# A nanobody against RelE, swap by swap

The starting design is a nanobody modelled across the strands and neighbouring helices of RelE, the toxin of a bacterial addiction module.

Target sequence: MAWTVEVSDIAEKQLRKLDRPIQKRILDWLDDRLEGCKNPRHFGEPLKGDLLGLWRYRIGNYRIICEIQEDHLVVLALNIGHRREIYR

Starting binder: EVQLVESGGGLVQPGGSLTLSCAASGSIDRITIMAWYRQAPGKKRELVAEILGSGIAGYMDSVKGRFTISRDNAKNSVYLQMNSLRAEDTAVYYCAAKVPSYRYRGPTHWGQGTLVTVSS

In silico complex, binder last:
């Protein structure tokens, strides 16, 4: 079974605020690594504390916070931003 | 197919509160995220808040701290508690849902809308 990447409207707005080369780098990473993958947990790491149950991917200095929805085979990006700004 | 029905709109004074409700029916197992949008006259429809089946919620800055999105999975319903209402919150509010689709990132299903008017 293959997983699909989805992006929430909040994460989409965050993505669109980044410089265009960074937008492309992030989208290419999602397409190359996660879209159609067999195991989205092969990459990234689980979050703890207040973000328990969420997953984080690292792309250079940028982070993508996701919910991995097993029932839908969807990795849903909830927040996208610079590592110093991502935690809200 | 997914059907969304909003209710709870009305006329309210500035500083007042309203609760909007959205009942989902049909193929609801496929819904990955639900949201509230609003559209003021002459403006584009804009996101207000979103909520996952897990209860994780997100808010646009314009409503953060004043609005709370919540859900009751047993009733397949999503709610928007709106407090400290302002004139600029006047809009038609729409319930929206997204089901999985390749590369499409917006909501795929919409309710009919419910009008909220904030006026002295």
């Amino acid at each position: 079974m293959a997983w699909t990447v989805e992006v929430s409207d909040i994460a989409e707005k965050q993505l669109r605020k980044l410089d265009r080369p960074i937008q492309k780098r992030i989208l290419d990473w999602l397409d190359d690594r996660l879209e159609g993958c067999k195991n989205p947990r092969h990459f990234g790491e689980p979050l703890k504390g207040d973000l328990l149950g969420l997953w984080r991917y690292r792309i250079g200095n940028y982070r993508i916070i996701c919910e991995i929805q097993e029932d839908h085979l969807v990795v849903l990006a909830l927040n996208i931003g610079h590592r110093r700004e991502i935690y809200r | 197919e997914v059907q969304l029905v909003e209710s709870g709109g009305g006329l309210v004074q500035p500083g007042g509160s309203l609760t909007l409700s959205c009942a989902a029916s049909g193929s609801i197992d496929r819904i990955t995220i639900m949201a509230w949008y609003r559209q003021a006259p002459g403006k584009k429809r804009e996101l207000v808040a979103e909520i996952l089946g897990s209860g994780i919620a997100g808010y646009m800055d314009s409503v953060k701290g004043r609005f709370t999105i919540s859900r009751d999975n047993a009733k397949n319903s999503v709610y928007l508690q709106m407090n400290s209402l302002r004139a600029e919150d006047t809009a038609v509010y729409y319930c929206a849902a997204k089901v999985p689709s390749y590369r499409y990132r917006g909501p795929t299903h919409w309710g009919q809308g419910t009008l909220v008017t904030v006026s002295s």

Numbering runs sequentially along each chain, not by an antibody scheme. The binder's CDR1 loop meets target Q69, H72 and L76, while CDR2 stretches from target S8 and I10 to E67 and L78. CDR3 reaches target E6, D31 and V74, and the framework leans against the target helix carrying D9 and K13. Every structure and binding outcome here is computed, and none is measured.

Each trial makes swaps in the parent, the best binder so far.

## Trial 1: Y102G

Q: Does Y102G give better affinity than the parent has?

A: Yes, better predicted affinity. The CDR3 tyrosine only grazes target E35, and glycine only grazes target E6. Little contact is at stake, so the gain may come from letting the loop bend more freely. Y102G is carried forward.

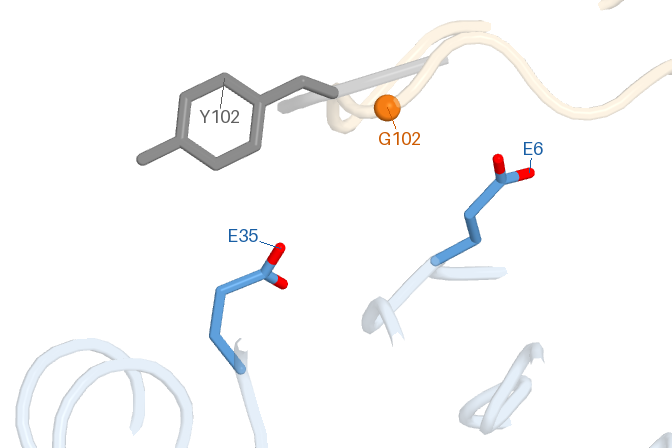
Y102G near target E6 and E35, with the old side chain gray, the new residue orange and target residues blue. In every panel, a dashed line is a polar contact in that particular model; a bond that most other predictions lack is treated as absent in the text.

## Trial 2: L52N

Q: L52N: good idea or bad idea for binding?

A: Neither, really. Predicted binding holds steady. In CDR2, leucine rests against target E67, L76 and L78. Asparagine leaves the leucines but hydrogen-bonds to E67, perhaps an even trade of nonpolar for polar contact. The parent keeps L52.

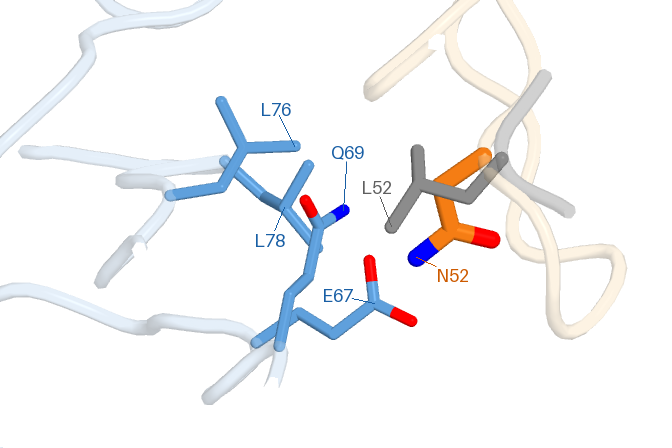
L52N beside target E67, Q69, L76 and L78.

## Trial 3: E50Y

Q: Is binding preserved, improved or reduced following E50Y?

A: Greatly reduced, in the prediction. This CDR2 glutamate hydrogen-bonds to target S8 and the D9 backbone, and lies against I10. A bulky ring probably cannot copy that polar fit, though the variant cannot be placed reliably enough to tell.

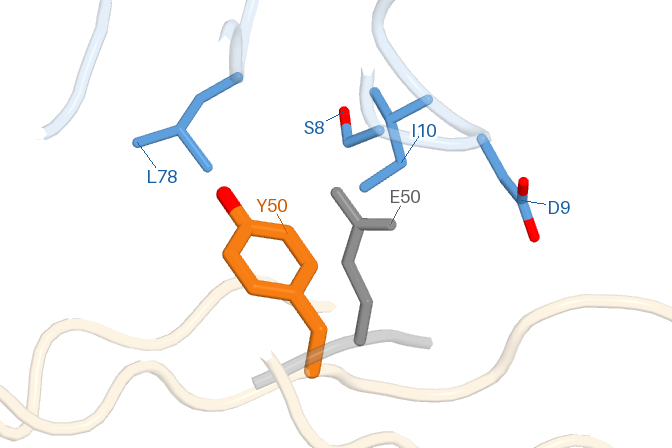
E50Y with target S8, D9, I10 and L78.

## Trial 4: V99K+Y104K

Q: Is V99K+Y104K harmful or helpful?

A: Harmful to predicted binding. In CDR3, V99 just brushes target E6, whereas Y104 sits against target V7 and L27. Neither lysine finds a lasting partner, and a new salt bridge from binder R105 to target E12 does not compensate. Losing the ring is a plausible cause, but the swaps are not separated.

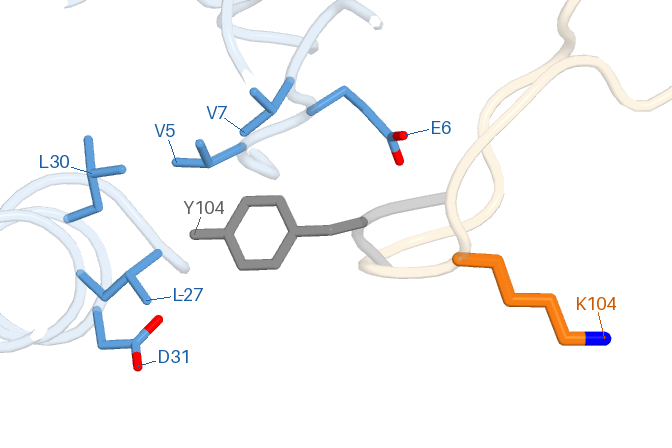
Y104K with target V5, V7, L27, L30 and D31.

## Trial 5: S101G

Q: Could S101G weaken the interaction?

A: Unlikely; it is predicted to strengthen it. Both residues hydrogen-bond to target E6 through their backbone, and with glycine the backbone of binder R103 joins in. A more pliable CDR3 may wrap that glutamate better. S101G joins Y102G in the parent.

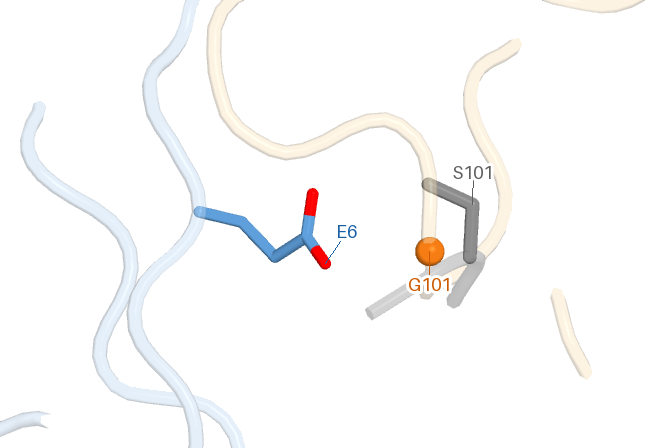
S101G beside target E6.

## Trial 6: R103Y

Q: Can anyone tell me whether R103Y loses or gains affinity?

A: It loses predicted affinity. The CDR3 arginine forms a salt bridge with target D31, and its backbone bonds to target E6 and V7. Tyrosine gives these up for contact with target V5 and a hydrogen bond to D31, probably a poor substitute for pairing charges.

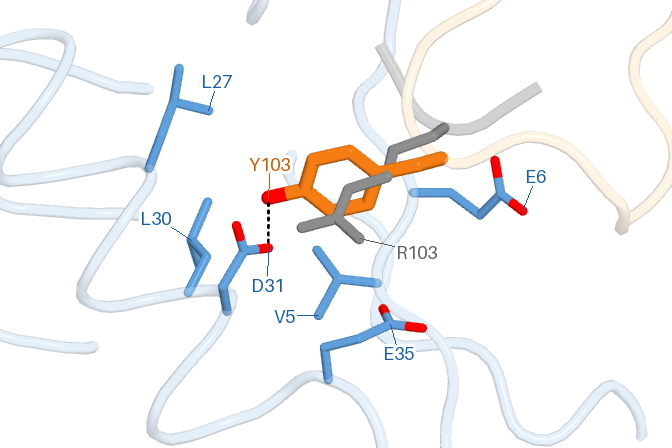
R103Y with target V5, E6, D31 and E35.

## Trial 7: L52R

Q: Does L52R give better affinity than the parent has?

A: No, far poorer predicted affinity. Arginine keeps the contact with target L76 and L78 and bonds to the L78 backbone, but leaves target E67, which the nearby binder backbone picks up. These contacts do not explain the drop; confining a long, charged side chain beside leucines may be costly.

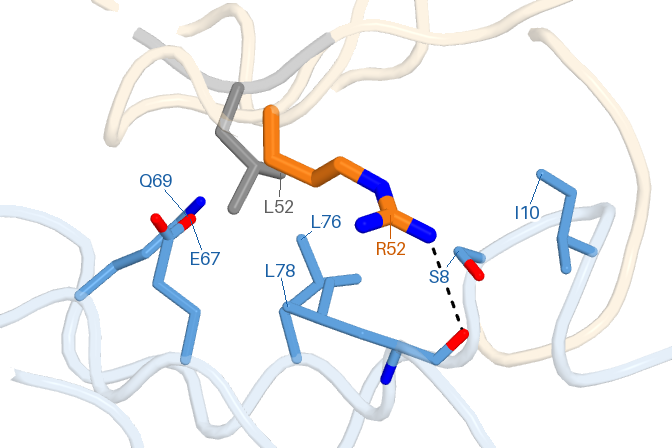
L52R among target I10, E67, L76 and L78.

## Trial 8: Y104G

Q: Y104G: good idea or bad idea for binding?

A: Bad idea; predicted binding drops. Glycine has nothing to lay against target V7 and L27, and binder R103 also loses its backbone bonds to target E6 and V7. This lone swap suggests that the ring anchors CDR3 on a hydrophobic patch.

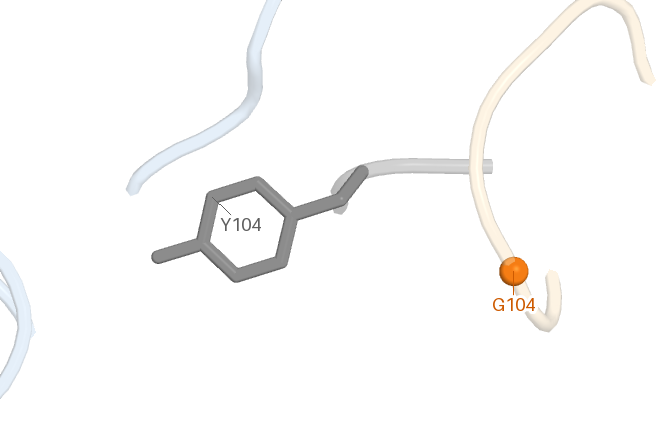
Y104G, with the old binder laid onto the new pose and no target residue near enough to draw.

## Trial 9: I31P+Y104R

Q: Is binding preserved, improved or reduced following I31P+Y104R?

A: Predicted binding is sharply reduced. In the parent, I31 of CDR1 skims target H72 and Y104 covers target V7 and L27. The variant's placement is too uncertain to read contacts from. Proline may distort CDR1 while arginine suits the hydrophobic patch poorly, but the blame cannot be divided.

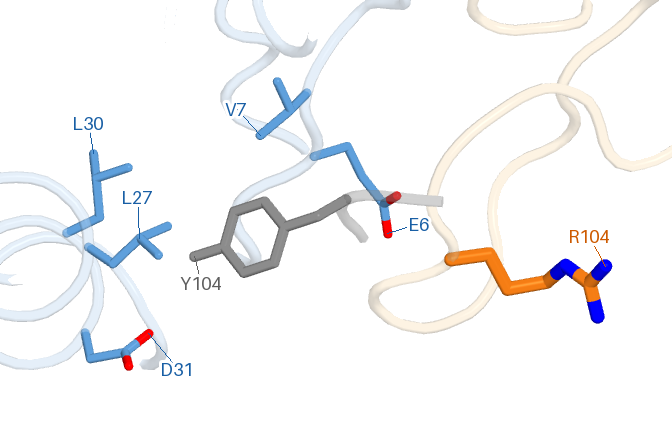
Y104R, with the variant laid onto the earlier design's pose, near target V7, L27, L30 and D31.

## Trial 10: I33V

Q: Is I33V harmful or helpful?

A: Harmful, the prediction says. The CDR1 isoleucine presses against target L76, while valine, one carbon smaller, scarcely reaches it. Nonpolar contact depends on close approach, so even this conservative swap may leave a gap.

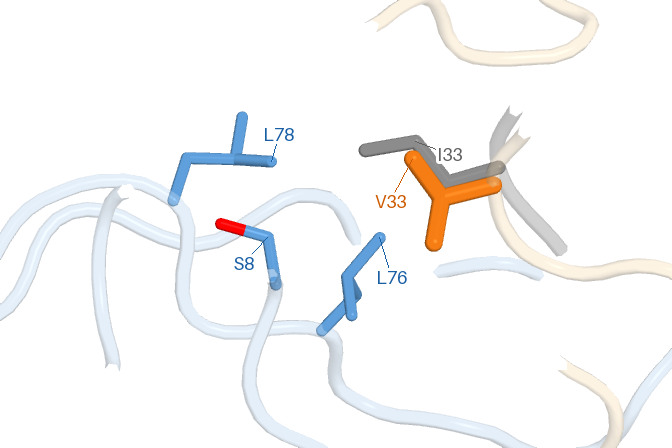
I33V beside target S8, L76 and L78.

## Trial 11: R30Y

Q: Could R30Y weaken the interaction?

A: Yes, it is predicted to weaken it greatly. Both residues make only glancing contact with target H72, so the contacts offer no explanation. Arginine might support the shape of CDR1 or complement this acidic face from a distance.

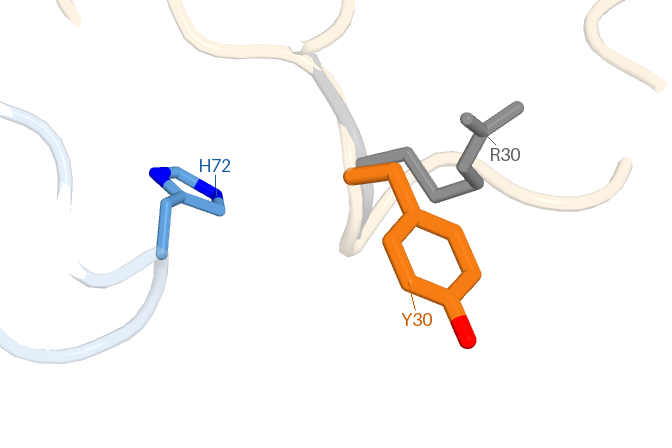
R30Y near target H72.

## Trial 12: I33L+S54H

Q: Who can tell me whether I33L+S54H loses or gains affinity?

A: It loses modelled affinity. Leucine still meets target L76 and adds S8, while histidine in CDR2 keeps serine's hydrogen bond to target E67. However, binder E50 and K98 lose their bonds to the target backbone at D9 and V7, respectively. Either swap could be nudging the binder out of position.

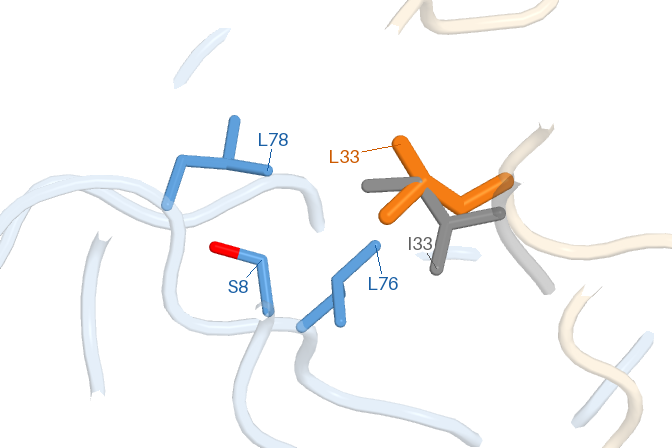
I33L with target S8, L76 and L78.

## Trial 13: R103F

Q: Does R103F give better affinity than the parent has?

A: No, poorer computed affinity. Phenylalanine leans on target E35, without arginine's salt bridge to D31 or backbone bonds to E6 and V7. Tyrosine fares similarly, suggesting that this site prefers a flexible positive side chain to a ring.

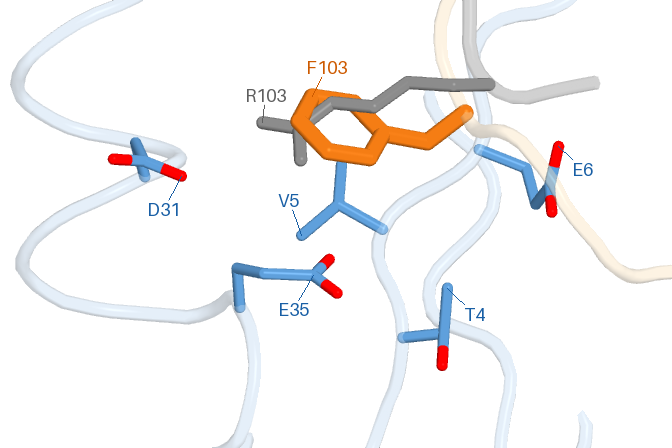
R103F with target T4, V5, E6, D31 and E35.

## Trial 14: P100F

Q: P100F: good idea or bad idea for binding?

A: Bad idea; predicted binding falls steeply. The CDR3 proline nestles against target V74. Phenylalanine touches both V74 and H72, but binder T32 loses its hold on target Q69 and H72. The larger ring seems to gain its contact by displacing CDR1.

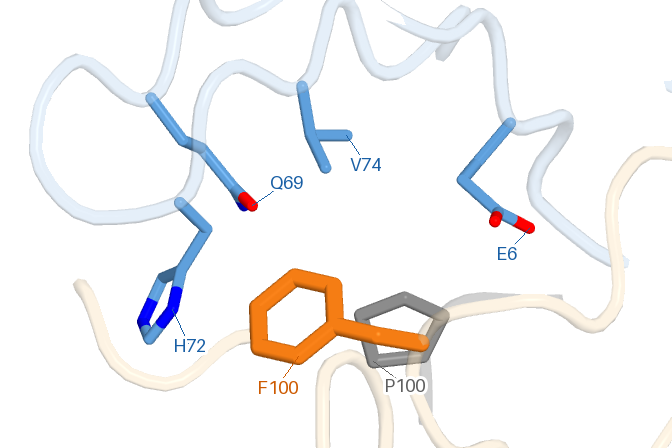
P100F among target E6, Q69, H72 and V74.

## Trial 15: P107S

Q: Is binding preserved, improved or reduced following P107S?

A: Much reduced, as modelled. The CDR3 proline touches target D9, while serine has no consistent partner. Binder E50 loses its bond to the D9 backbone. CDR3 also rearranges its backbone bonds: R103 moves from target E6 and V7 to T4, and G102 takes up E6. Which change matters is unclear; a small polar residue may support the loop poorly.

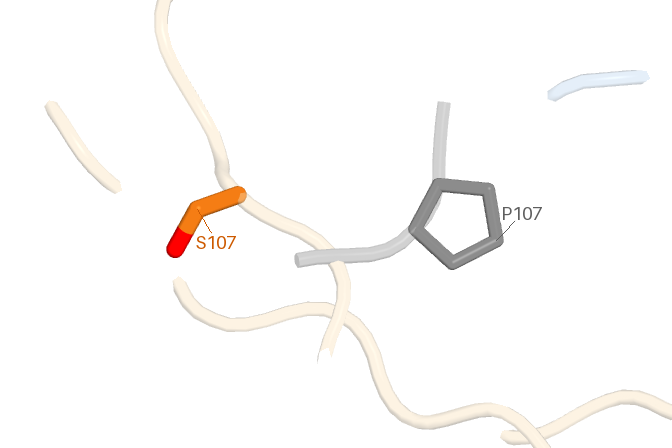
P107S, with the old binder laid onto the new pose and no target residue within drawing distance.

## Trial 16: P100K+Y104Q

Q: Is P100K+Y104Q harmful or helpful?

A: Very harmful to predicted binding. Lysine trades proline's contact with target V74 for H72, bonding to its backbone. Glutamine lets go of target V7 and L27, and binder K98 and R103 lose hydrogen bonds along the target's E6–V7 stretch. Putting polar side chains at both hydrophobic sites probably outweighs the salt bridge binder R105 gains with target E12.

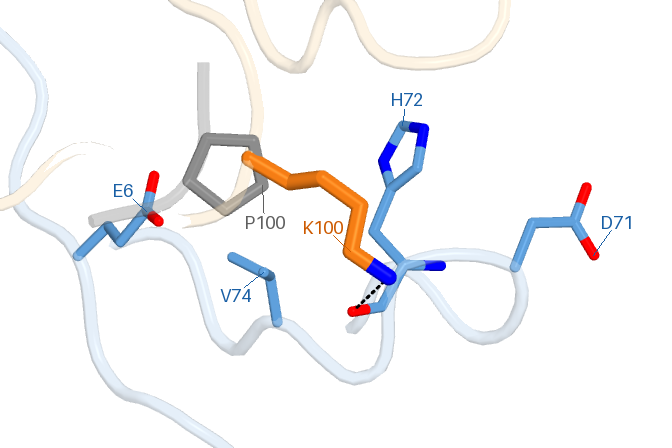
P100K with target E6, D71, H72 and V74.

## Trial 17: T32I+P107I

Q: Could T32I+P107I weaken the interaction?

A: Unlikely; the pair is expected to strengthen it. In CDR1, I32 retains threonine's backbone bond to target Q69 and extends its packing from H72 to E6, Q69 and V74. Binder I107 leaves target D9, and the CDR3 backbone bonds shift as with P107S, so those changes alone are unlikely to explain serine's result. Broader packing by I32 is a plausible benefit, but neither swap is tested alone. Both enter the parent.

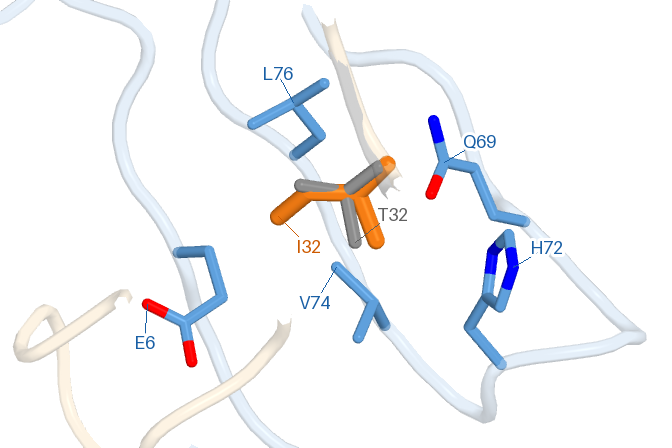
T32I among target E6, Q69, H72, V74 and L76.

## Trial 18: E50I+K98T

Q: Would someone tell me whether E50I+K98T loses or gains affinity?

A: It loses a great deal of predicted affinity. Binder E50 hydrogen-bonds to target S8 and the backbone of D9 and I10. K98, in CDR3, bonds to the target's V7 backbone and pairs with the charge of D9. Isoleucine merely brushes I10 and threonine finds no stable contact, so the pair appears to dismantle a polar network.

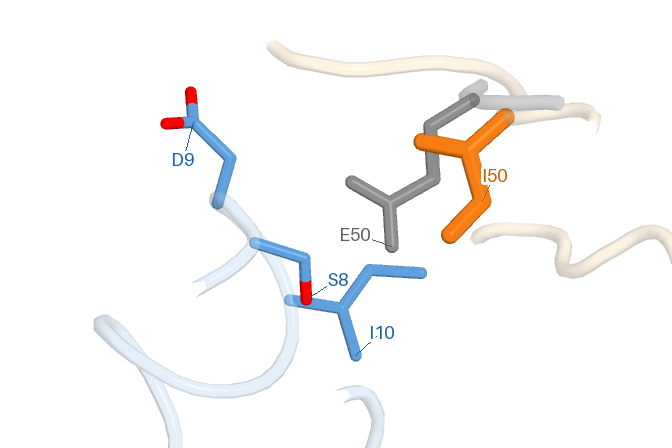
E50I beside target S8, D9 and I10.

## Trial 19: S54R

Q: Does S54R give better affinity than the parent has?

A: No, about equal predicted affinity. Serine's hydrogen bond to target E67 becomes a salt bridge, and arginine also reaches target G53 and the backbone of target L52. Meanwhile binder I32 slips off target V74. That loss, or the cost of ordering a long side chain, may cancel the gains. The parent keeps S54.

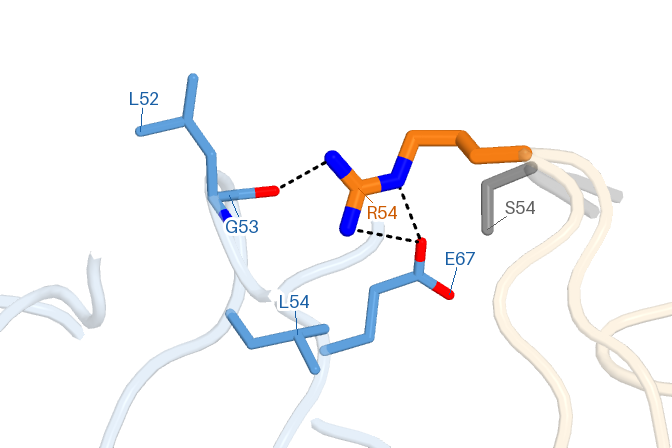
S54R with target L52, G53, L54 and E67.

## The resulting design

The best of the series carries T32I+S101G+Y102G+P107I. Its predicted binding ranks far above the starting design's, and its interface is modelled with confidence.

Final binder: EVQLVESGGGLVQPGGSLTLSCAASGSIDRIIIMAWYRQAPGKKRELVAEILGSGIAGYMDSVKGRFTISRDNAKNSVYLQMNSLRAEDTAVYYCAAKVPGGRYRGITHWGQGTLVTVSS

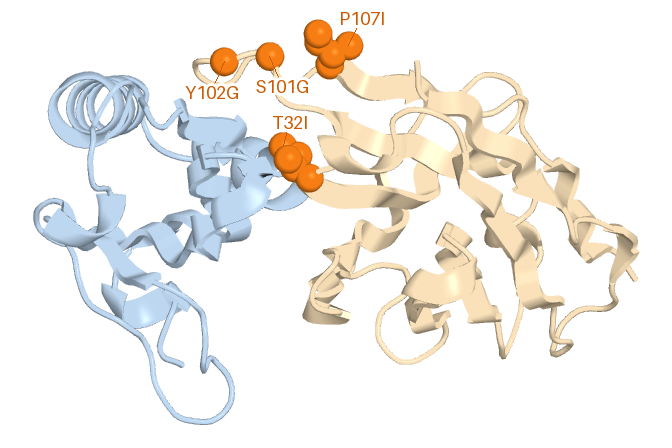
The whole final complex, with the target pale blue, the binder pale orange and side chains that differ from the start as orange spheres.

## What RelE wants from a binder

The predictions favor a CDR3 that is supple in the middle and anchored on either side. Glycines at 101 and 102 offer their backbone to target E6. Around them, compact P100 meets target V74, positive R103 pairs with target D31, and aromatic Y104 covers target V5, V7, L27 and L30.

In CDR1 they favor isoleucine at 33, against target L76, and at 32, near target H72 and V74, although I32 is tested only alongside I107. Around target V7 to I10 they favor polar partners: glutamate at 50 and probably lysine at 98. Near target E67 there is more latitude, with leucine or asparagine accepted at binder position 52 and serine or arginine at 54.

They disfavor aromatic rings at binder positions 30, 50, 100 and 103, arginine at 52, valine at 33, serine at 107, and removing the ring at 104. Added contacts alone do not ensure better predicted binding, particularly when the new side chain costs a neighbour its hold on the target.